The target is a BspA family leucine-rich repeat surface protein from Coriobacteriia.

Target sequence: MPAIGLPSAIRTACMFRGCRSLTSLDMAGYDLHSAVDLHHMFSECWKLEQVGASTWNIPRASDVNKMFFDCQNLHEDLRHWQLTHLILADGFSLNSPGILVPDGIDNASIRRDR

Starting binder, a nanobody: QVQLVESGGGSVQAGGSLRLSCAASGSVDSIFPAGWYRQAPGKQRELVAAINSDGSTNYADFVKGRFTISRDNAKNTVYLQMNSLKPEDTAVYYCKAVVLPAGRGGETDLYWGQGTQVTVSS

Here is the predicted structure of the unmutated complex.
């Protein structure tokens, strides 16, 4: 079951932003190895409970600003993510208490934009 | 081989201004997201400001409106305008960027520049 995902996609930003009624989405094992911009991908998915993000291949992820912002019911252990290309991560999992964050991300921070 | 090249560093008196630039040395489709980092002697390298090609920005708290990051997408260049400089801003400033090479055969990867010295005297 390997070849599932979006291996050529450079941007998945905002893909499910504001999907407030979505309760389930199965993206386990997704190959996203080209993705650079994933900002707001699941922002405000209030009812989403699982997406399988812990199993993704995302070695190039660089902008993950608010990627899981306000995902109040989502439970994901992302501590194994290797975010060697990380540049922007403001509010990555703010208001998302079920997300365990990888190193280098401050779960509680939003930095002001000027 | 692609390299990030910083320019604009130098010495200035407190209260002065400098403008740093960072650009790729080769043909590239993008150098974004990108950021400026600094390292003073004996300290860890720390974020100053970051930007993506859509204009999204992030600033460290110590900037307090004195520095502005900007970009020119057509030139694949990122800038840091540093105003109201203080002696505490003395450091080597580094550009960090995700580079998407032009054409085939290149892979998107992370690059650091070699750094440019900023010295602010009293």
């Amino acid at each position: 079951m390997p070849a599932i995902g979006l291996p050529s996609a450079i941007r998945t930003a905002c893909m499910f932003r504001g999907c407030r009624s979505l309760t389930s989405l199965d993206m386990a094992g997704y190959d996203l190895h080209s993705a650079v911009d994933l900002h707001h991908m699941f922002s405000e998915c209030w009812k989403l409970e699982q997406v399988g993000a812990s199993t993704w291949n995302i070695p190039r992820a660089s902008d993950v600003n608010k990627m899981f912002f306000d995902c109040q019911n989502l439970h994901e252990d992302l501590r194994h993510w290797q975010l060697t290309h990380l540049i922007l991560a403001d509010g990555f999992s703010l208001n998302s208490p079920g997300i365990l964050v990888p190193d280098g991300i401050d779960n509680a921070s939003i930095r002001r934009d000027r | 081989q692609v390299q990030l090249v910083e320019s604009g560093g130098g010495s200035v008196q407190a209260g002065g201004s400098l403008r740093l630039s960072c650009a790729a040395s080769g043909s590239v489709d993008s150098i974004f997201p990108a950021g400026w980092y600094r390292q003073a002697p004996g300290k860890q390298r720390e974020l100053v400001a970051a930007i993506n090609s859509d204009g999204s920005t992030n600033y460290a708290d110590f900037v307090k409106g004195r520095f502005t990051i900007s970009r020119d997408n057509a030139k694949n260049t990122v800038y840091l305008q540093m105003n109201s400089l203080k002696p505490e801003d003395t450091a080597v400033y580094y550009c960090k960027a995700v580079v998407l090479p032009a054409g085939r055969g290149g892979e998107t990867d992370l690059y650091w520049g070699q750094g440019t010295q900023v010295t602010v005297s009293s």

Every structure and every effect described here was computed, the effects from interface scores, and none was measured in an experiment.

The first round makes the mutation P33K in CDR1 of the binder, counting residues sequentially along each chain. The baseline, meaning the best design so far, is the starting nanobody. The P33K variant is predicted to bind the target far worse, so the baseline stays as it is. In the baseline model, P33 is a compact, nonpolar residue resting against V36, S62 and I87 of the target. With K33, the model no longer settles on a trustworthy placement, so no new contacts can be read. The likely reason is that lysine brings a long, charged side chain to a spot where proline was meeting the greasy V36 and I87.

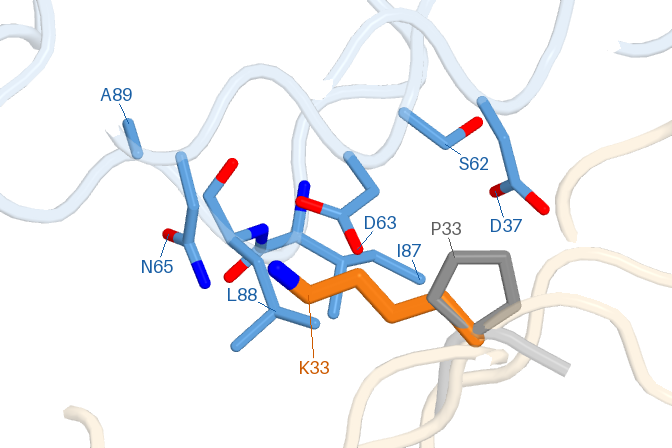
Close-up of P33K laid onto the earlier design's pose, with the old side chain in gray, the new one in orange, and target residues including S62, D63, I87 and L88 in blue. Throughout, dashed lines are the polar contacts of just the one model drawn; the discussion ignores those that don't recur across predictions.

The next round turns to the start of CDR2 with the mutation A50F. With A50F, the predicted affinity of the binder for the target falls steeply, and the mutation is dropped. A50 is a tiny side chain that sits against L88 of the target. Phenylalanine is just as greasy, so polarity is not the obvious problem; size probably is. A large aromatic ring has to fit where a single methyl group sat, and the model finds no placement for F50 that it can trust.

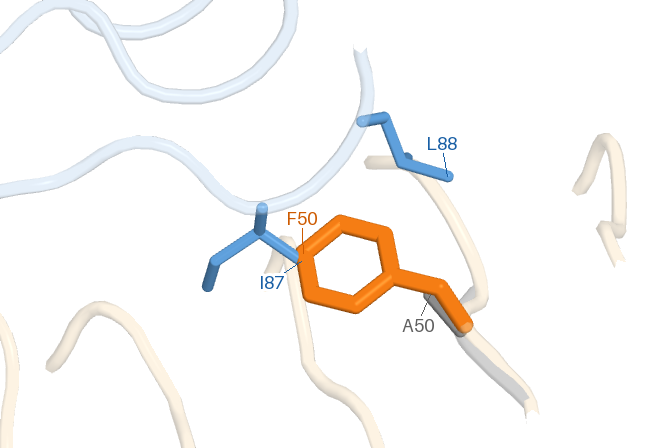
Close-up of A50F laid onto the earlier design's pose, with target residues I87 and L88.

The third round moves to the far end of CDR3, with the mutation D109Y. For this variant, predicted affinity for the target is much lower than the baseline's, and D109 is kept. In the baseline, D109 makes a hydrogen bond to H85 of the target. Y109 gives no dependable pose, so its own contacts remain unknown. One plausible cause is size: tyrosine is far bulkier than aspartate, and it also gives up the negative charge.

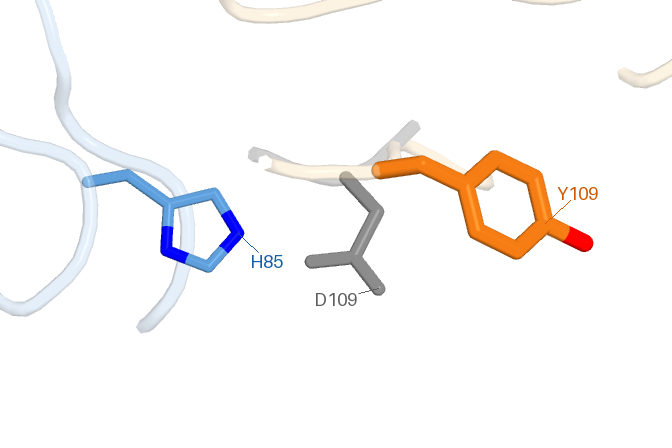
Close-up of D109Y laid onto the earlier design's pose, with target residue H85.

The fourth round tries Y59E, at the end of CDR2. In the Y59E variant, recognition of the target is predicted to be poorer, and the baseline is unchanged. Y59 lies against R114, close to the target's C-terminal end. Judged by charge alone, a glutamate beside an arginine might look attractive, yet the model does not place E59 with confidence. The loss of the broad aromatic surface that tyrosine offers R114 may be what counts here.

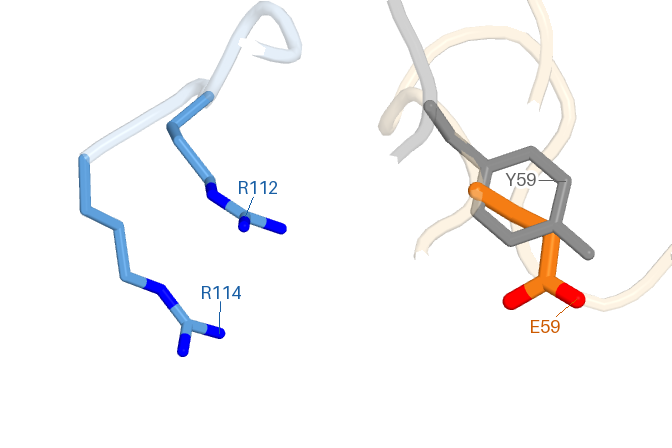
Close-up of Y59E, with target residues R112 and R114.

The fifth round makes the mutation N58E, one position earlier in CDR2. Carrying N58E, the design is probably a weaker binder than the baseline, according to the prediction, and it is not carried forward. N58 rests on R111 of the target. Here too an acid is placed near an arginine, and here too the model offers no reliable pose for the new side chain. Opposite charges should attract, so the known contacts do not explain this result.

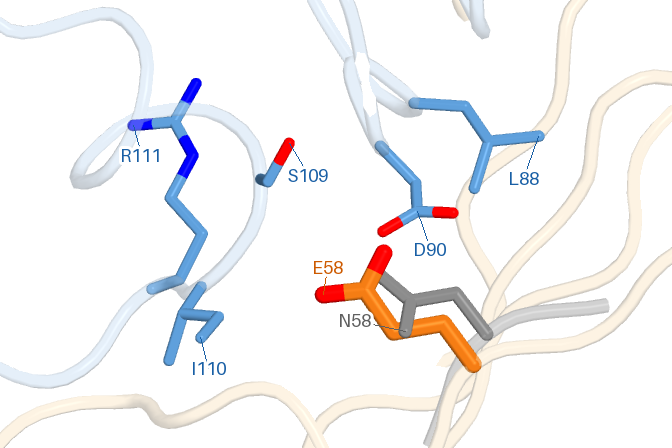
Close-up of N58E, with target residues L88, D90, S109, I110 and R111.

The sixth round changes two neighbors in CDR2 at once, T57R and N58Y. Next to the baseline, the double variant is predicted to bind the target worse, so neither mutation is kept. Before the change, T57 hydrogen-bonds to D113 and N58 sits on R111. Afterward, neither R57 nor Y58 has a placement worth interpreting. An extra arginine near the target's own R111 and R112 could be repelled, but that is only a possibility, and this round cannot say which of the two mutations does the harm.

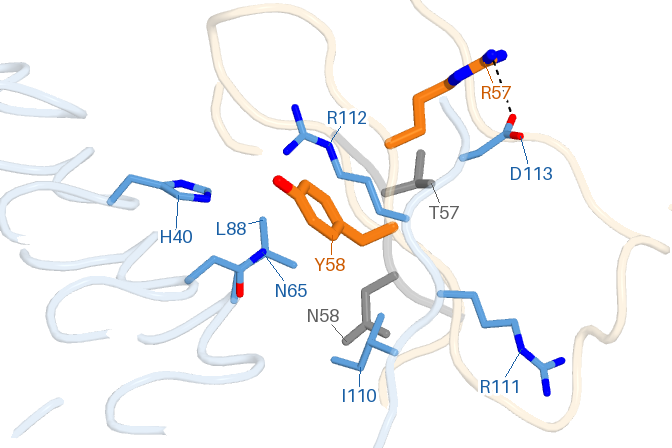
Close-up of N58Y and T57R, with target residues including N65, R111, R112 and D113.

The seventh round makes the mutation P101F in the middle of CDR3. The P101F variant is predicted to bind the target better, and it becomes the new baseline. The contacts make this a puzzle. Neither P101 nor F101 holds a steady contact with the target. Elsewhere in the loop, T108 gains packing against V36, while E107 loses its salt bridge with R60 and D109 loses its hydrogen bond to H85. On paper that is more lost than gained. Exchanging a rigid proline for a large aromatic may help CDR3 hold a better shape, but the contacts do not show it.

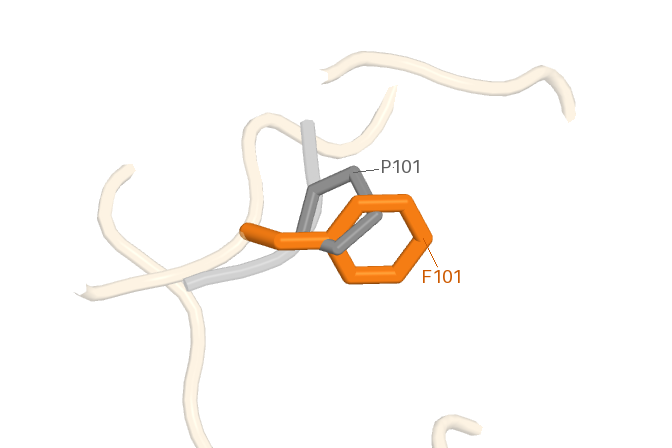
Close-up of P101F; no target residue lies close enough to be drawn.

The eighth round pairs F32L in CDR1 with T57S in CDR2. With F32L and T57S together, the predicted affinity of the binder for the target rises, and both mutations join the baseline. F32 had no steady contact with the target, whereas L32 packs against V36, one greasy side chain on another. At position 57 little is at stake: T57 only grazes L88 in this baseline, and S57 only grazes R112 and D113. The binder also shifts in its pose, and N52 loses a hydrogen bond to D37. The new contact with V36 is a reasonable candidate for the gain, but the two mutations arrive together, so neither can be given the credit.

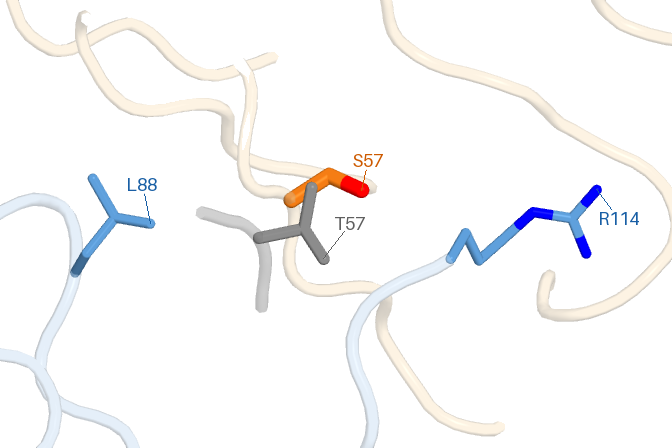
Close-up of T57S, with target residues L88 and R114.

The ninth round makes the mutation I51L in CDR2. Its predicted affinity for the target is far lower than that of the baseline, which therefore keeps I51. This is a lesson in not counting contacts. Both I51 and L51 touch L88 only lightly, and the variant even gains some interactions: N52 packs on L88, S53 hydrogen-bonds to D37, and D54 hydrogen-bonds to H39. None of this accounts for so large a drop. Isoleucine and leucine are equally greasy but differently branched, so the fit inside the binder itself may suffer, though the model gives no direct evidence of that.

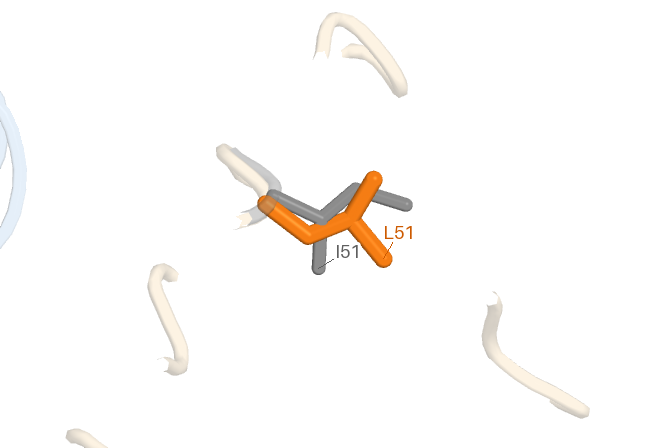
Close-up of I51L; no target residue lies close enough to be drawn.

The tenth round returns to position 50 with A50S. In the A50S variant, recognition of the target is predicted to be intact, about level with the baseline, and the mutation is not adopted. S50 rests on L88 just as A50 does, and P33 and N52 now pack on L88 as well. Serine is nearly as small as alanine, which probably explains why it is tolerated. The added contacts with L88 evidently bring no clear predicted benefit.

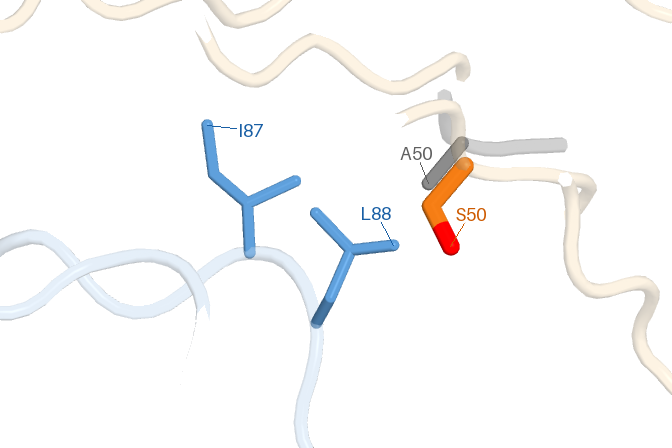
Close-up of A50S, with target residues I87 and L88.

The eleventh round makes the mutation S56E, toward the tip of CDR2. Carrying S56E, the design is probably a stronger binder than the baseline, as the model sees it, and it takes over as the baseline. S56 had no steady contact with the target, and E56 makes only light ones, with H40 and L88. The more striking change is nearby, where D54 forms a salt bridge with R11. P33 and N52 also pack on L88. Added negative charge may suit a region of the target that holds R11, H40 and R112, although E56 itself forms no salt bridge in the model.

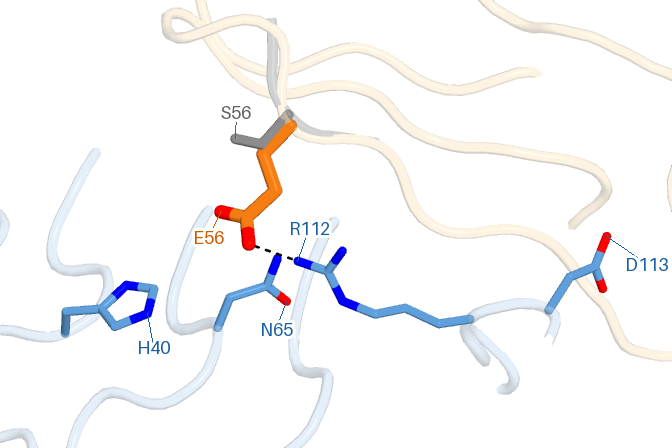
Close-up of S56E, with target residues H40, N65, R112 and D113.

The twelfth round makes the mutation N52L in CDR2. Next to the baseline, the N52L variant is predicted to bind the target far worse, and N52 stays. N52 hydrogen-bonds to D63 and packs on L88. L52 still packs on both residues but cannot make the hydrogen bond. Around it, D54 loses its salt bridge with R11, and P33 comes away from S62 and L88. New contacts appear too, including a hydrogen bond from the side chain of Y37 to the backbone of I87, but they do not make up the difference. A greasy side chain pressed against the charged D63 is the probable fault.

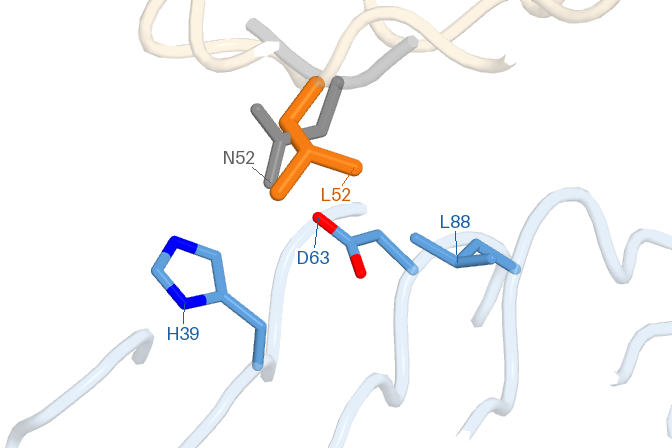
Close-up of N52L, with target residues H39, D63 and L88.

The thirteenth round makes the mutation L32A in CDR1. The L32A variant is predicted to bind the target worse, so L32 remains in the baseline. L32 packs on V36, while A32 hardly reaches it. Both side chains are nonpolar, so the likely difference is size: alanine is too short to cover V36 as leucine does.

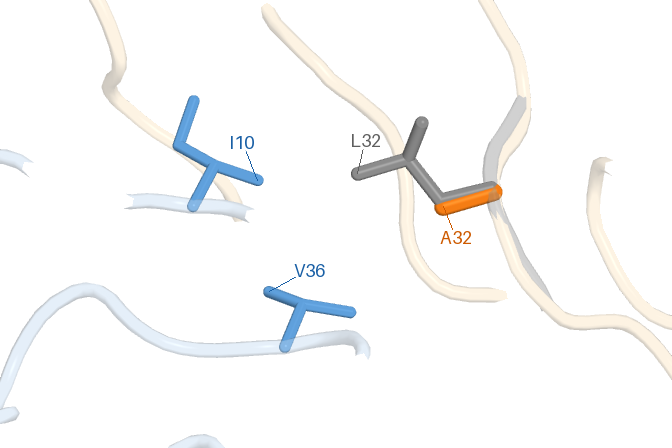
Close-up of L32A, with target residues I10 and V36.

The fourteenth round makes the mutation N52S. With N52S, the predicted affinity of the binder for the target stays about where it was, and the baseline is left alone. S52 gives up the hydrogen bond to D63 and the firm packing on L88, keeping only light contact with each. That the prediction holds steady suggests the hydrogen bond is not essential. A small, polar side chain seems to be acceptable beside D63.

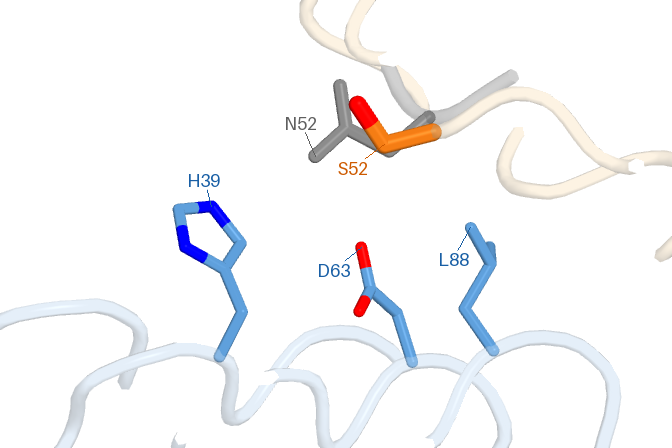
Close-up of N52S, with target residues H39, D63 and L88.

The fifteenth round combines P33Y in CDR1 with D109Q in CDR3. Predicted affinity for the target is much lower than the baseline's, and both mutations are discarded. In this baseline P33 is a hub, packing on V36, S62, D63, I87 and L88, while D109 merely brushes H85. The model cannot place either new side chain reliably. Tyrosine's bulk at such a crowded position is the more obvious suspect, but the two mutations are not separated here.

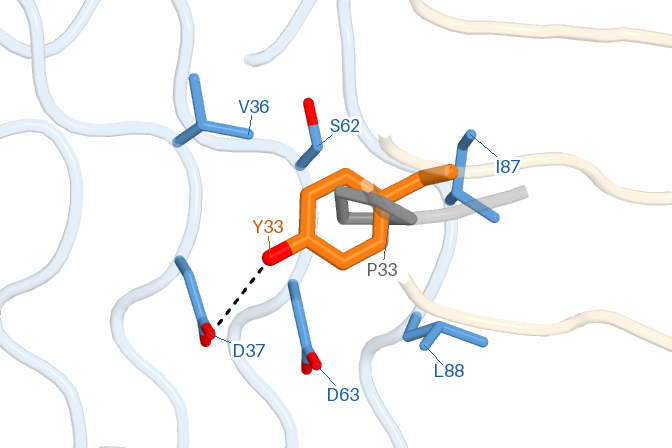
Close-up of P33Y, with target residues V36, D37, S62, D63, I87 and L88.

The sixteenth round makes the mutation N52V. In the N52V variant, recognition of the target is predicted to be much poorer, and N52 is retained. V52 packs on D63 and L88 but loses the hydrogen bond to D63, and P33 no longer packs on L88. S53 gains a hydrogen bond to R11 and N58 gains packing on L88, without rescuing the prediction. Valine is smaller than leucine yet equally unable to satisfy D63, which points to polarity more than size.

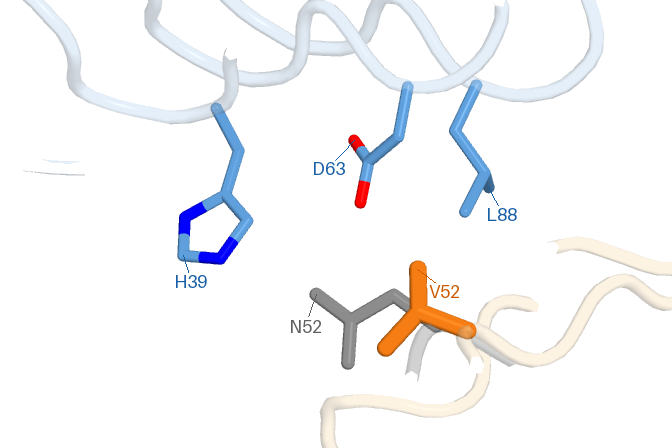
Close-up of N52V, with target residues H39, D63 and L88.

The seventeenth round makes the mutation N58Y, this time without a change at position 57. Carrying N58Y, the design is probably no different a binder from the baseline, by the model's reckoning, and the baseline stands. N58 hydrogen-bonds to N65 and packs on I110. Y58 keeps both contacts and spreads over L88, R111 and R112 as well. Against that, P33 loses its packing on I87 and L88, and N52 loses its hydrogen bond to D63. The broad aromatic ring probably gains surface in one place at the cost of fit in another.

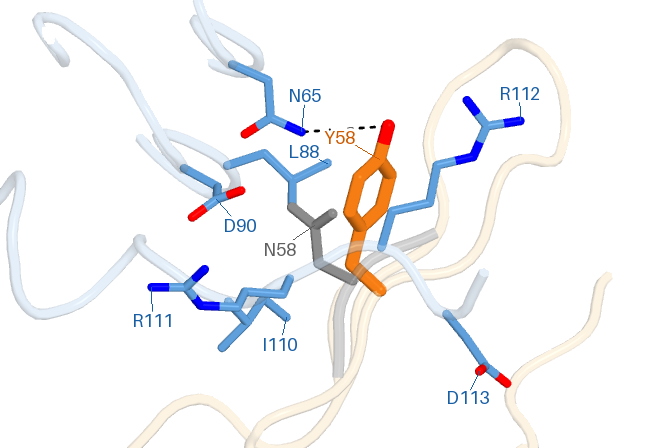
Close-up of N58Y, with target residues including N65, L88, I110, R111 and R112.

That completes the series. The best design overall is the baseline set by S56E, which also carries P101F, F32L and T57S. It is predicted to bind far better than the starting nanobody.

Final binder: QVQLVESGGGSVQAGGSLRLSCAASGSVDSILPAGWYRQAPGKQRELVAAINSDGESNYADFVKGRFTISRDNAKNTVYLQMNSLKPEDTAVYYCKAVVLFAGRGGETDLYWGQGTQVTVSS

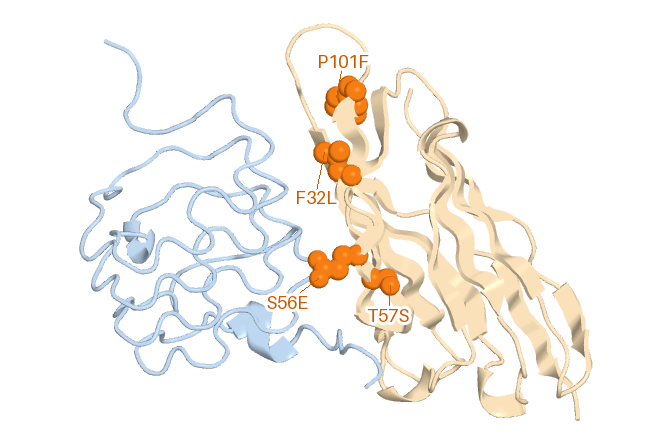
The whole final complex, with the target in pale blue, the binder in pale orange, and the side chains that differ from the start as orange spheres.

What, then, does this target want from a binder? The predictions favor a compact, nonpolar center facing V36, I87 and L88. P33 is its hub: lysine there is predicted to be very harmful, and tyrosine fails too, though only in company with D109Q. Position 32 wants a greasy side chain long enough to cover V36, so leucine is favored over alanine. Position 50 wants something tiny, alanine or serine, and not a large ring.

Beside that center sits D63, and position 52 should respect it. Asparagine and serine are both predicted to serve, while leucine and valine are heavily penalized. Around the rim, acids can help, but only in the right place. D54 pairs with R11 and H39 in the final model, despite lying close to the like-charged D37, and E56 is favored over serine. Glutamate at 58 or 59 is not favored, even with arginines close by. Tyrosine is the better choice at 59, and at 58 asparagine and tyrosine come out about even in the later baseline.

In CDR3, the final model has K96 reaching the backbone of L86, V98 and T108 packing on V36, and L110 packing on H85, though none of these four was varied. D109 is best left alone, since tyrosine there is predicted to be costly. Lastly, I51 and F101 matter in the predictions without a firm contact of their own, a reminder that a residue can shape an interface without visibly taking part in it.